Side-chain swaps in a minibinder against quinol monooxygenase YgiN

The starting design is a 63-residue minibinder modelled against an edge strand and neighbouring helical surface of the quinol monooxygenase YgiN from Nannocystis. All structures and effects on binding here are computed predictions, not measurements.

Target: MEDRSVHVVTTLSTRPQAPEAFAGAMRELVQAGRGLPGNRRFEAYQGTSDPREFVVIEVWDSDEAADAHLSADHTEQTFAAIGPLLAVPSAIVRHVRVA

Starting design: METIVLRDKKSGNALLFSKELFEKFPEKGKELIREVWKKNPEGYSKNGKVREYDVPFPLSALQ

Structure prediction before any mutation:
Amino acid sequence: MEDRSVHVVTTLSTRPQAPEAFAGAMRELVQAGRGLPGNRRFEAYQGTSDPREFVVIEVWDSDEAADAHLSADHTEQTFAAIGPLLAVPSAIVRHVRVA
Amino acid sequence: METIVLRDKKSGNALLFSKELFEKFPEKGKELIREVWKKNPEGYSKNGKVREYDVPFPLSALQ
């Protein structure tokens, strides 16, 4: 049996004074994302050694569900809020599960 | 400040950065992004709106 789910991993690094605002934005994004069709998992994590480092983990039923999430109004609002908080560009990258 | 989100049409992967960070990209990286903007003149938005492009960027072009 083949799992066709889309696994998305995003690593983000914030500016020094931005981690608290970033975490707040992530809580809102996670809450809204979990309500979208096809979401199986949506979690955001903050580094314990460096609180400016974050990882977002998402699992979607399909590419189409993941695409719809990226274009959703609340997602665009989150992108607008967090972009200025980033110290470096972030890549939102799709994977398949290997284990 | 404007947030730019570019999504590669083939892979579905996306890049997220601010206009401030864009201004610091190497010139080759800036040219690649300008090509995407030329192909999407009506749809550009500063609110983190996702823009489609046809060719993935190598990350080295942004560093």

The binder's second strand pairs with the target's backbone, Gly12, Ala14 and Leu16 hydrogen-bonding to target Arg94, Ile92 and Ser90. Binder Thr3, Val5, Leu16 and Val50 gather around target Phe79, while binder Phe17, Leu21 and Phe25 cover target Pro89. Binder Glu20 forms a salt bridge with target Arg15. This design is the first baseline, meaning the best binder so far, from which each mutant is made.

1. Arg7→Ser, Leu16→Asp and Phe17→Glu. Arg7, on the first strand, pairs with target Asp67; Leu16 rests against target Phe79, Ile82 and Leu86, and Phe17 against target Pro89. Carrying these swaps, the binder is probably far weaker than the baseline. No reliable pose emerges. Putting carboxylates against nonpolar surface is a plausible cause, though the swaps are not separated.

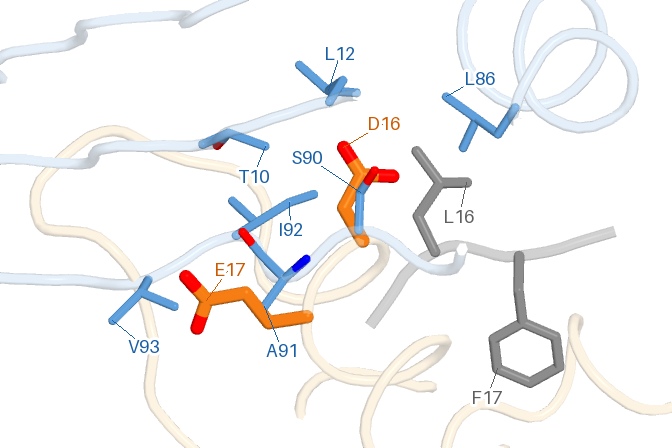
Leu16→Asp and Phe17→Glu overlaid on the baseline pose near target Leu86, Ser90 and Ile92, with old side chains gray, new ones orange and target residues blue. Only one of the repeated predictions is pictured each time, with dashes for its possible hydrogen bonds; the text goes by what most predictions agree on, which may be fewer bonds.

2. Phe17→Trp and Leu21→Tyr. Phe17 touches target Pro89, and Leu21, in the first helix, lies along the target loop from Leu86 to Pro89. Comment on the prediction: the pair seems not to matter for binding. Trp17 keeps target Pro89, while Tyr21 touches only target Val88 and Pro89. This patch apparently accepts larger rings without rewarding them.

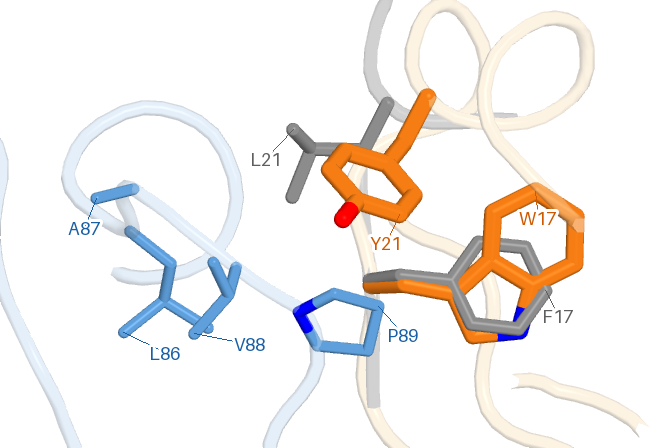
Leu21→Tyr and Phe17→Trp beside target Leu86 to Pro89.

3. Asn47→Ser. Asn47 sits in a binder loop, against target Ala80. If this swap goes ahead, the baseline is expected to be matched as a binder. Ser47 only grazes target Glu76 and Ala80, suggesting that the asparagine's contact is worth little.

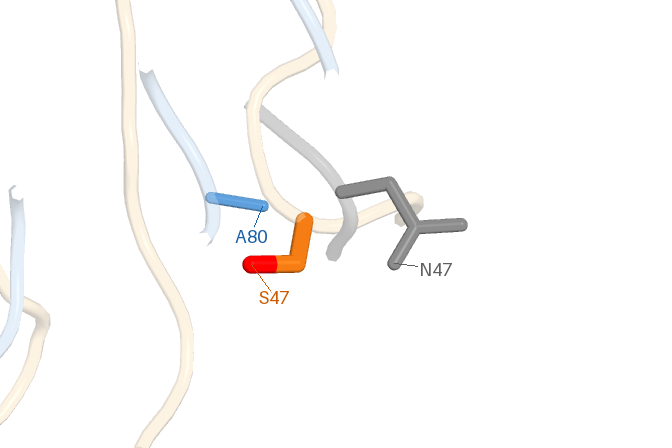
Asn47→Ser beside target Ala80.

4. Ala14→Tyr. Ala14 meets target Ile92 through both packing and backbone pairing. From what the model says, the swap likely has no effect on binding. Tyr14 keeps both interactions and reaches target Leu70, but binder Val50 loses that leucine and binder Lys49 leaves target Glu76. The gain and losses may cancel.

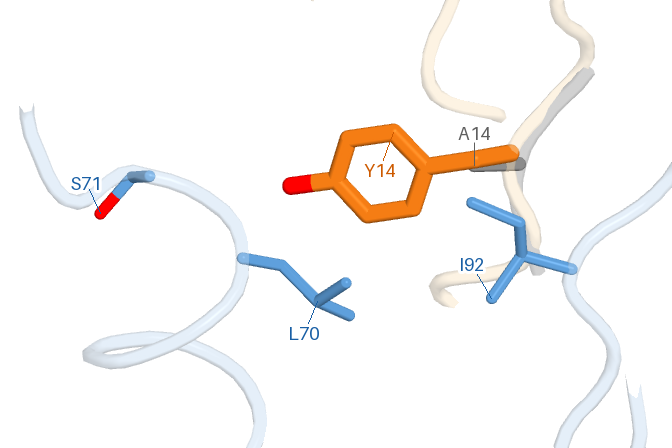
Ala14→Tyr with target Leu70, Ser71 and Ile92.

5. Thr3→Asp, Arg7→Trp and Gly48→Lys. Thr3, on the first strand, hydrogen-bonds to the backbone of target Phe79 and Ala80; Arg7 pairs with target Asp67; loop residue Gly48 skims the target helix. These swaps may render the binder less potent than the baseline in predicted binding. Asp3 keeps packing but loses the hydrogen bonds, Trp7 lies on target Asp67 and Leu70 without a salt bridge, and Lys48 finds no lasting partner. The lost polar interactions may explain the drop.

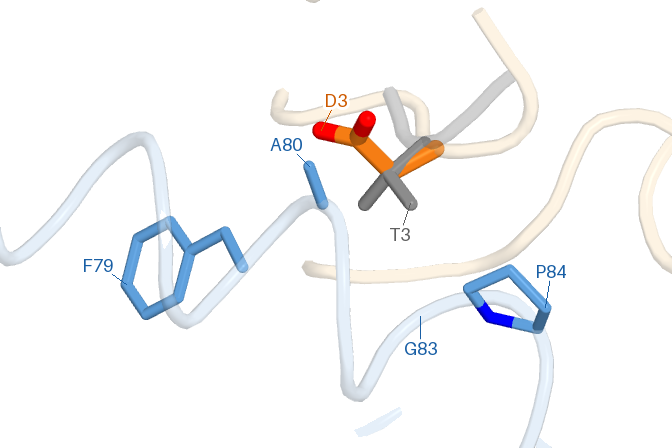
Thr3→Asp with target Phe79, Ala80, Gly83 and Pro84.

6. Asn13→Thr, Leu16→Gly and Leu21→Val. Asn13 touches target Val93 and bonds to the backbone of target Arg94; Leu16 covers target Phe79, Ile82 and Leu86; Leu21 lines the target loop. Carrying these swaps, the binder is predicted to be weaker than the baseline. Thr13 hardly reaches the target, Gly16 retains only its backbone pairing, and Val21 keeps just target Val88 and Pro89. Thinner packing is the likely cost, perhaps compounded by glycine's flexibility within a strand.

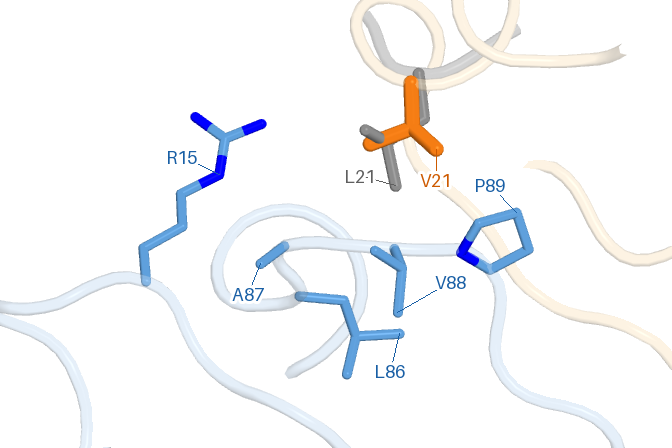
Leu21→Val with target Arg15 and Leu86 to Pro89.

7. Asn13→Leu, Phe17→Tyr and Gly48→Phe. Asn13 bonds to the backbone of target Arg94, Phe17 covers target Pro89, and Gly48 brushes target Glu76, Phe79 and Ala80. Comment on the prediction: the set seems to hurt binding badly. The mutant cannot be placed with confidence, so contacts offer no explanation. Leucine cannot make asparagine's side-chain hydrogen bond, but any of the swaps could contribute.

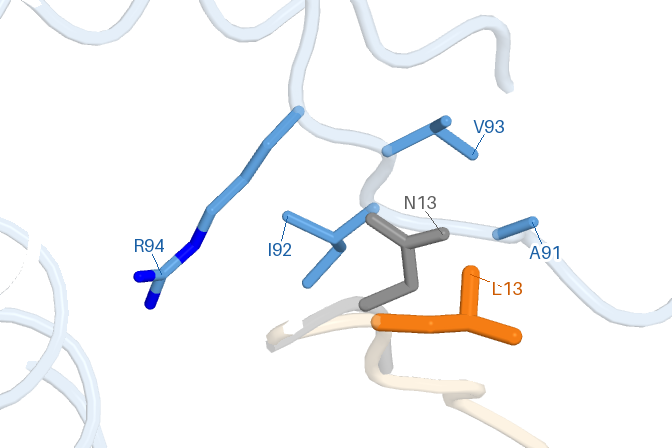
Asn13→Leu beside target Ala91 to Arg94.

8. Leu15→Thr and Leu21→Tyr. Leu15, on the pairing strand, touches target Ala91, and Leu21 spans target Leu86 to Pro89. If these swaps go ahead, the mutant is expected to bind about as well as the baseline. Thr15 makes only glancing contact, and Tyr21 again holds target Val88 and Pro89. Binder Arg7 shifts from target Asp67 to Leu70 and Ser71. Threonine's preference for strands may offset its smaller reach.

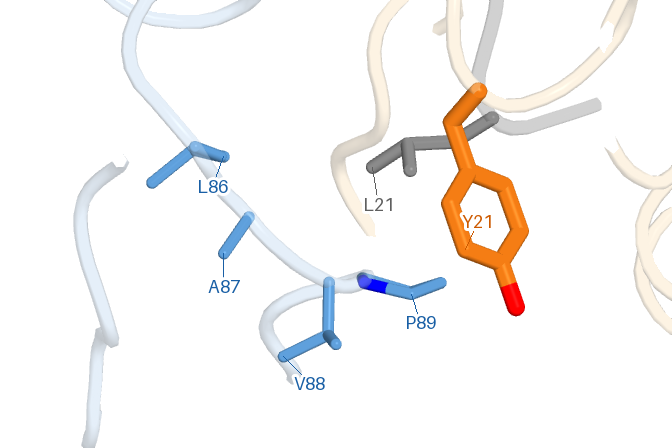
Leu21→Tyr beside target Leu86 to Pro89.

9. Thr3→Arg, Asn47→Lys and Gly48→His. Thr3 contacts target Phe79, Ala80 and Gly83, Asn47 leans on target Ala80, and Gly48 scarcely meets the same helix. From what the model says, the combination likely enhances binding, and it becomes the baseline. Arg3 bonds to the backbone of target Ala80 and reaches target Pro84. Lys47 forms a salt bridge with target Asp73, while His48 hydrogen-bonds to that aspartate and lies against target Glu76 and Gln77. Engaging this acidic patch plausibly helps, although no single swap can take the credit.

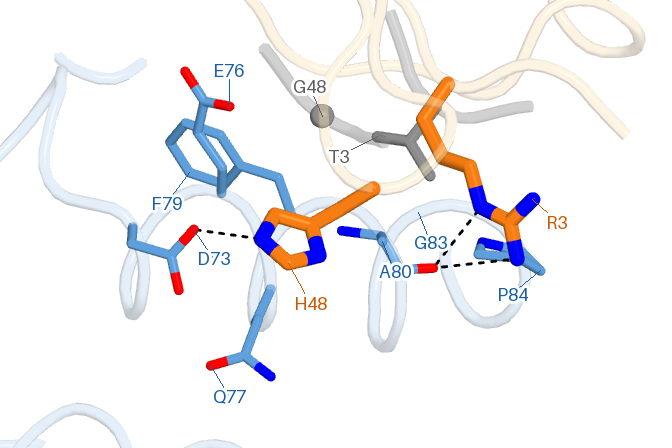
Thr3→Arg and Gly48→His with target Asp73, Glu76, Gln77, Ala80 and Pro84.

10. Asn13→Gln, Leu15→Thr and His48→Ile. Asn13 contacts target Val93 and Arg94, Leu15 now spans target Pro89 to Ala91, and His48 bonds to target Asp73. These swaps may render the binder far less potent than the baseline, by the model's estimate. There is no trustworthy pose to inspect. Thr15 is tolerated in mutant 8, whereas mutants 6 and 7 also replace Asn13 and fall back, which casts suspicion on that position without isolating it.

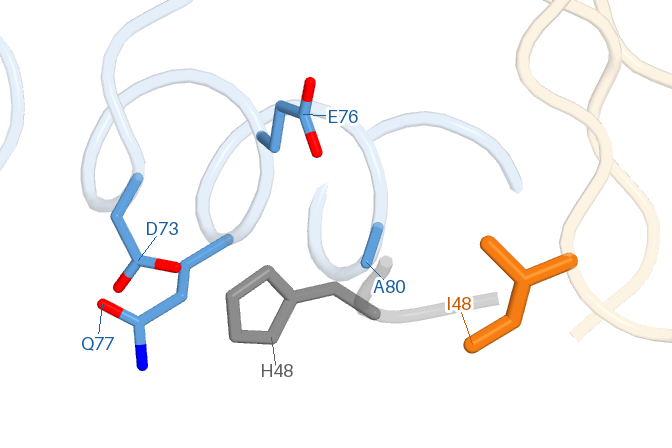
His48→Ile overlaid on the baseline pose near target Asp73, Glu76, Gln77 and Ala80.

11. Arg7→Lys and Lys24→Gln. Arg7 now hydrogen-bonds to target Ser71, and Lys24, in the first helix, just grazes target Ala87. Carrying both swaps, the binder is predicted to be stronger than the baseline, and both are kept. Lys7 preserves the bond and adds packing against target Leu70. Gln24 bonds to the backbone of target Ala87 and touches target Val88. An amide suits exposed loop backbone, but either swap could supply the gain.

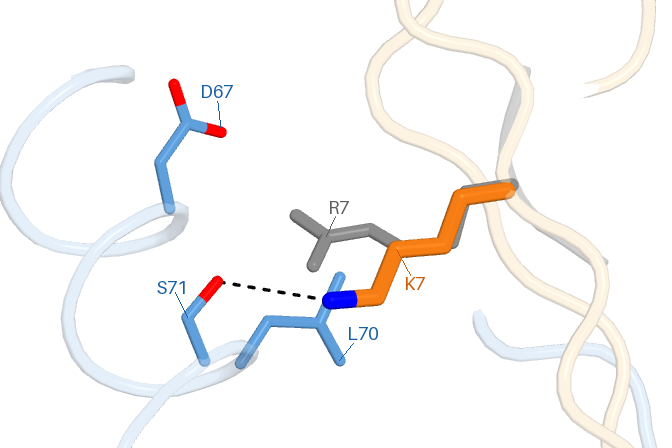
Arg7→Lys with target Asp67, Leu70 and Ser71.

12. Arg3→Tyr. Arg3 lies over target Ala80 and Pro84, bonding to the alanine's backbone. Comment on the prediction: the swap seems to hurt binding. Tyr3 covers target Ala80, Gly83 and Pro84 without that hydrogen bond. A broad, rigid ring may fit this spot too poorly to repay the loss.

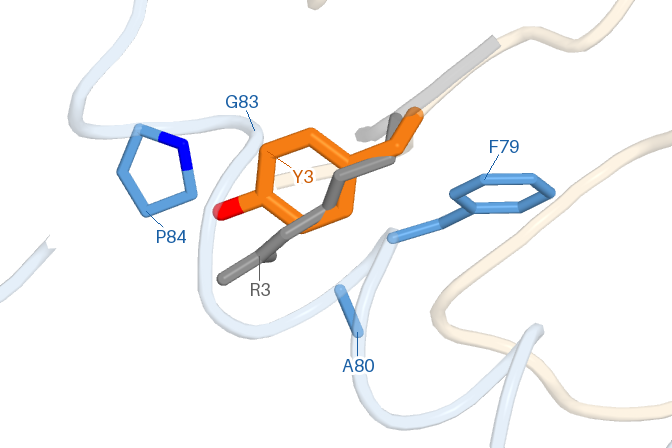
Arg3→Tyr with target Phe79, Ala80, Gly83 and Pro84.

13. Ser18→Thr. Ser18, on the second strand, is only marginally in contact with target Gly83. If this swap goes ahead, the baseline is expected to be equalled. Thr18 settles against that glycine, and binder Leu21 regains target Leu86. The added packing appears too modest to register.

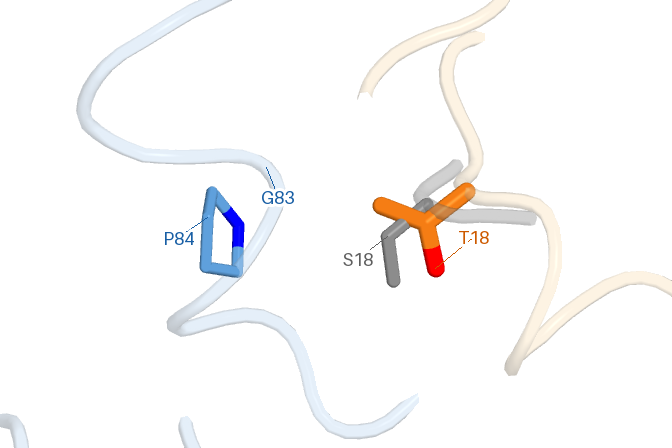
Ser18→Thr beside target Gly83 and Pro84.

14. Leu15→Glu, Leu21→Glu and Gln24→Met. The leucines together cover target Ala87 to Ala91, and Gln24 bonds to the backbone of target Ala87. From what the model says, the set likely diminishes binding sharply. Glu15 keeps only target Ala91, while Glu21 and Met24 both sit on target Val88 and Pro89. Charge against a nonpolar loop and the missing hydrogen bond are both plausible causes.

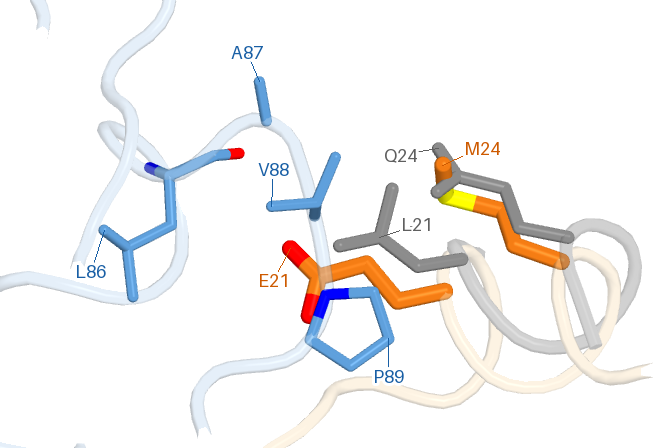
Leu21→Glu and Gln24→Met beside target Leu86 to Pro89.

15. Arg3→Ile. Arg3 still touches target Ala80 and Pro84 and bonds to the former's backbone. The swap may render the binder more potent in predicted binding, and this mutant becomes the baseline. Ile3 gives up the hydrogen bond and nestles against target Phe79, Gly83 and Pro84. Glycine leaves a shallow hollow on a helix, which a compact nonpolar side chain probably fills better than arginine or tyrosine.

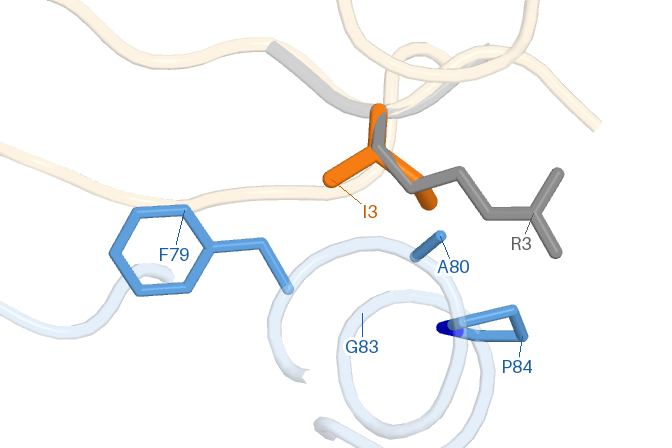
Arg3→Ile with target Phe79, Ala80, Gly83 and Pro84.

16. Ile3→Leu. Ile3 contacts target Phe79, Gly83 and Pro84. Carrying leucine, the binder is predicted to be weaker than the baseline. Leu3 keeps target Phe79 and Gly83, but both it and binder Met1 lose target Pro84. Binder Leu16 trades target Ile82 for Ile92, and binder Lys47 loses its salt bridge. Because the two side chains are isomers, shape is the likely issue: isoleucine branches nearer the backbone, which also favors a strand.

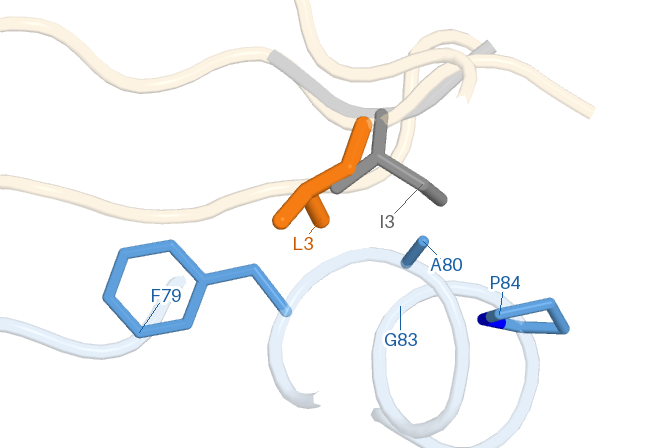
Ile3→Leu with target Phe79, Ala80, Gly83 and Pro84.

17. His48→Gly and Glu52→Tyr. In this baseline His48 has no persistent partner, and Glu52, on the third strand, sits near the like charge of target Glu76. Comment on the prediction: the pair seems to make no difference to binding. Tyr52 rests on that glutamate, Gly48 brushes it, and binder Lys46 gains a salt bridge with target Asp73. Both positions may be peripheral, or their effects may cancel.

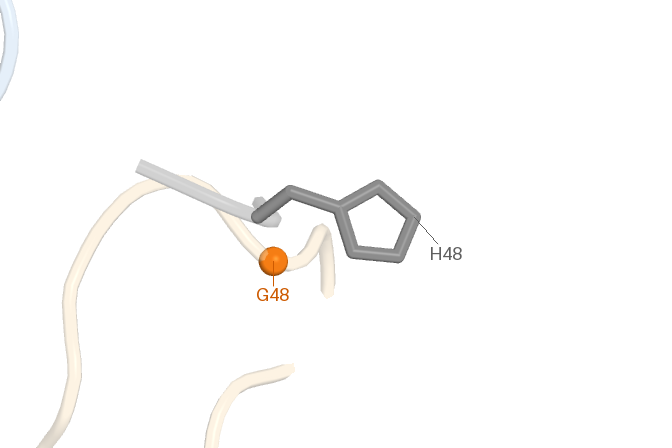
His48→Gly, with no target residue close enough to draw.

18. Ile3→Val and Lys46→Ser. Ile3 sits on target Phe79, Gly83 and Pro84, while loop residue Lys46 has no stable contact. If these swaps go ahead, the baseline is expected to be matched. Val3 loses target Phe79 but keeps Gly83 and Pro84, and Ser46 takes over binder Ser45's hydrogen bond to target Glu76. This fits a preference for β-branching and contact with the proline, though valine is not tested alone.

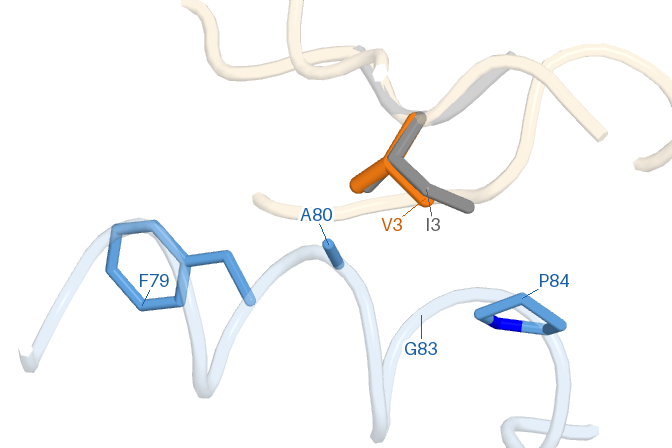
Ile3→Val with target Phe79, Ala80, Gly83 and Pro84.

19. Ser45→Gln. Ser45, in the same loop, hydrogen-bonds to target Glu76. The swap may leave the binder as potent as the baseline in predicted binding. Gln45 makes no consistent contact, so the bond probably adds little, as is common where water competes for polar groups.

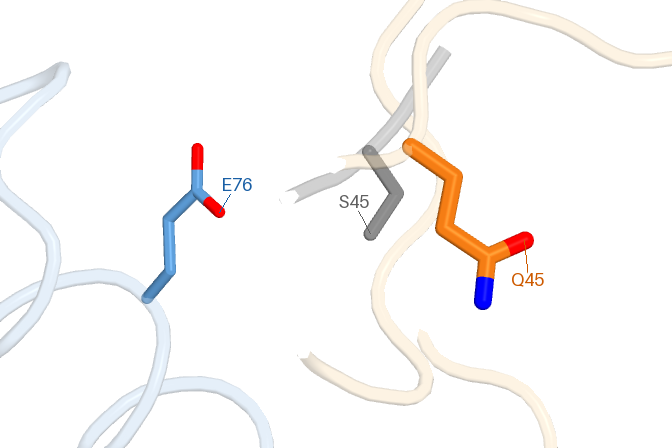
Ser45→Gln beside target Glu76.

The best design overall is mutant 15, which is predicted to bind far better than the start and has a confidently modelled interface. Relative to the start, it carries Thr3→Ile, Arg7→Lys, Lys24→Gln, Asn47→Lys and Gly48→His.

Final design: MEIIVLKDKKSGNALLFSKELFEQFPEKGKELIREVWKKNPEGYSKKHKVREYDVPFPLSALQ

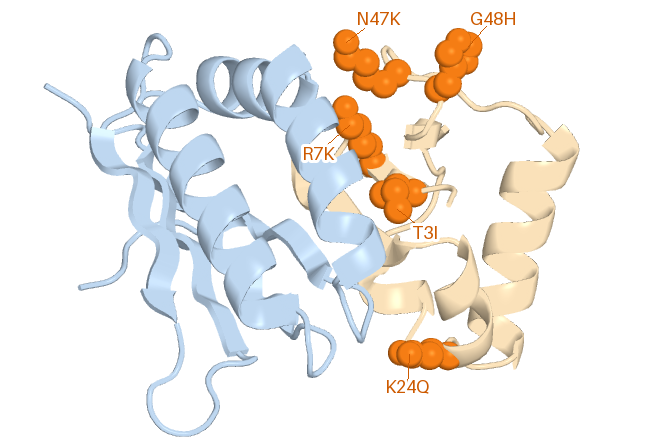
The final complex, with the target pale blue, the binder pale orange and side chains that differ from the start as orange spheres.

For this target, the predictions favor a binder strand paired with target Ser90 to Arg94 and flanked by nonpolar side chains. Binder Val5, Leu16 and Val50 surround target Phe79, while binder Leu15, Phe17, Leu21 and Phe25 cover target Ala87 to Ala91. The clearest single preference is at binder position 3, where a compact, β-branched hydrophobic residue suits target Gly83 and Pro84. Isoleucine ranks above arginine, tyrosine and leucine, and valine appears acceptable.

Around that core, on the evidence of grouped swaps, the predictions favor binder Asn13 and Gln24 for bonding to target backbone, Lys7 beside target Leu70, and Lys47 facing target Asp73. Extra bulk at binder positions 14 and 18 brings no predicted gain, nor do larger rings at 17 and 21. The changes to avoid, each seen only in combination, are acidic residues at binder positions 3, 15, 16, 17 and 21, removal of the Leu16 side chain, and replacement of Asn13.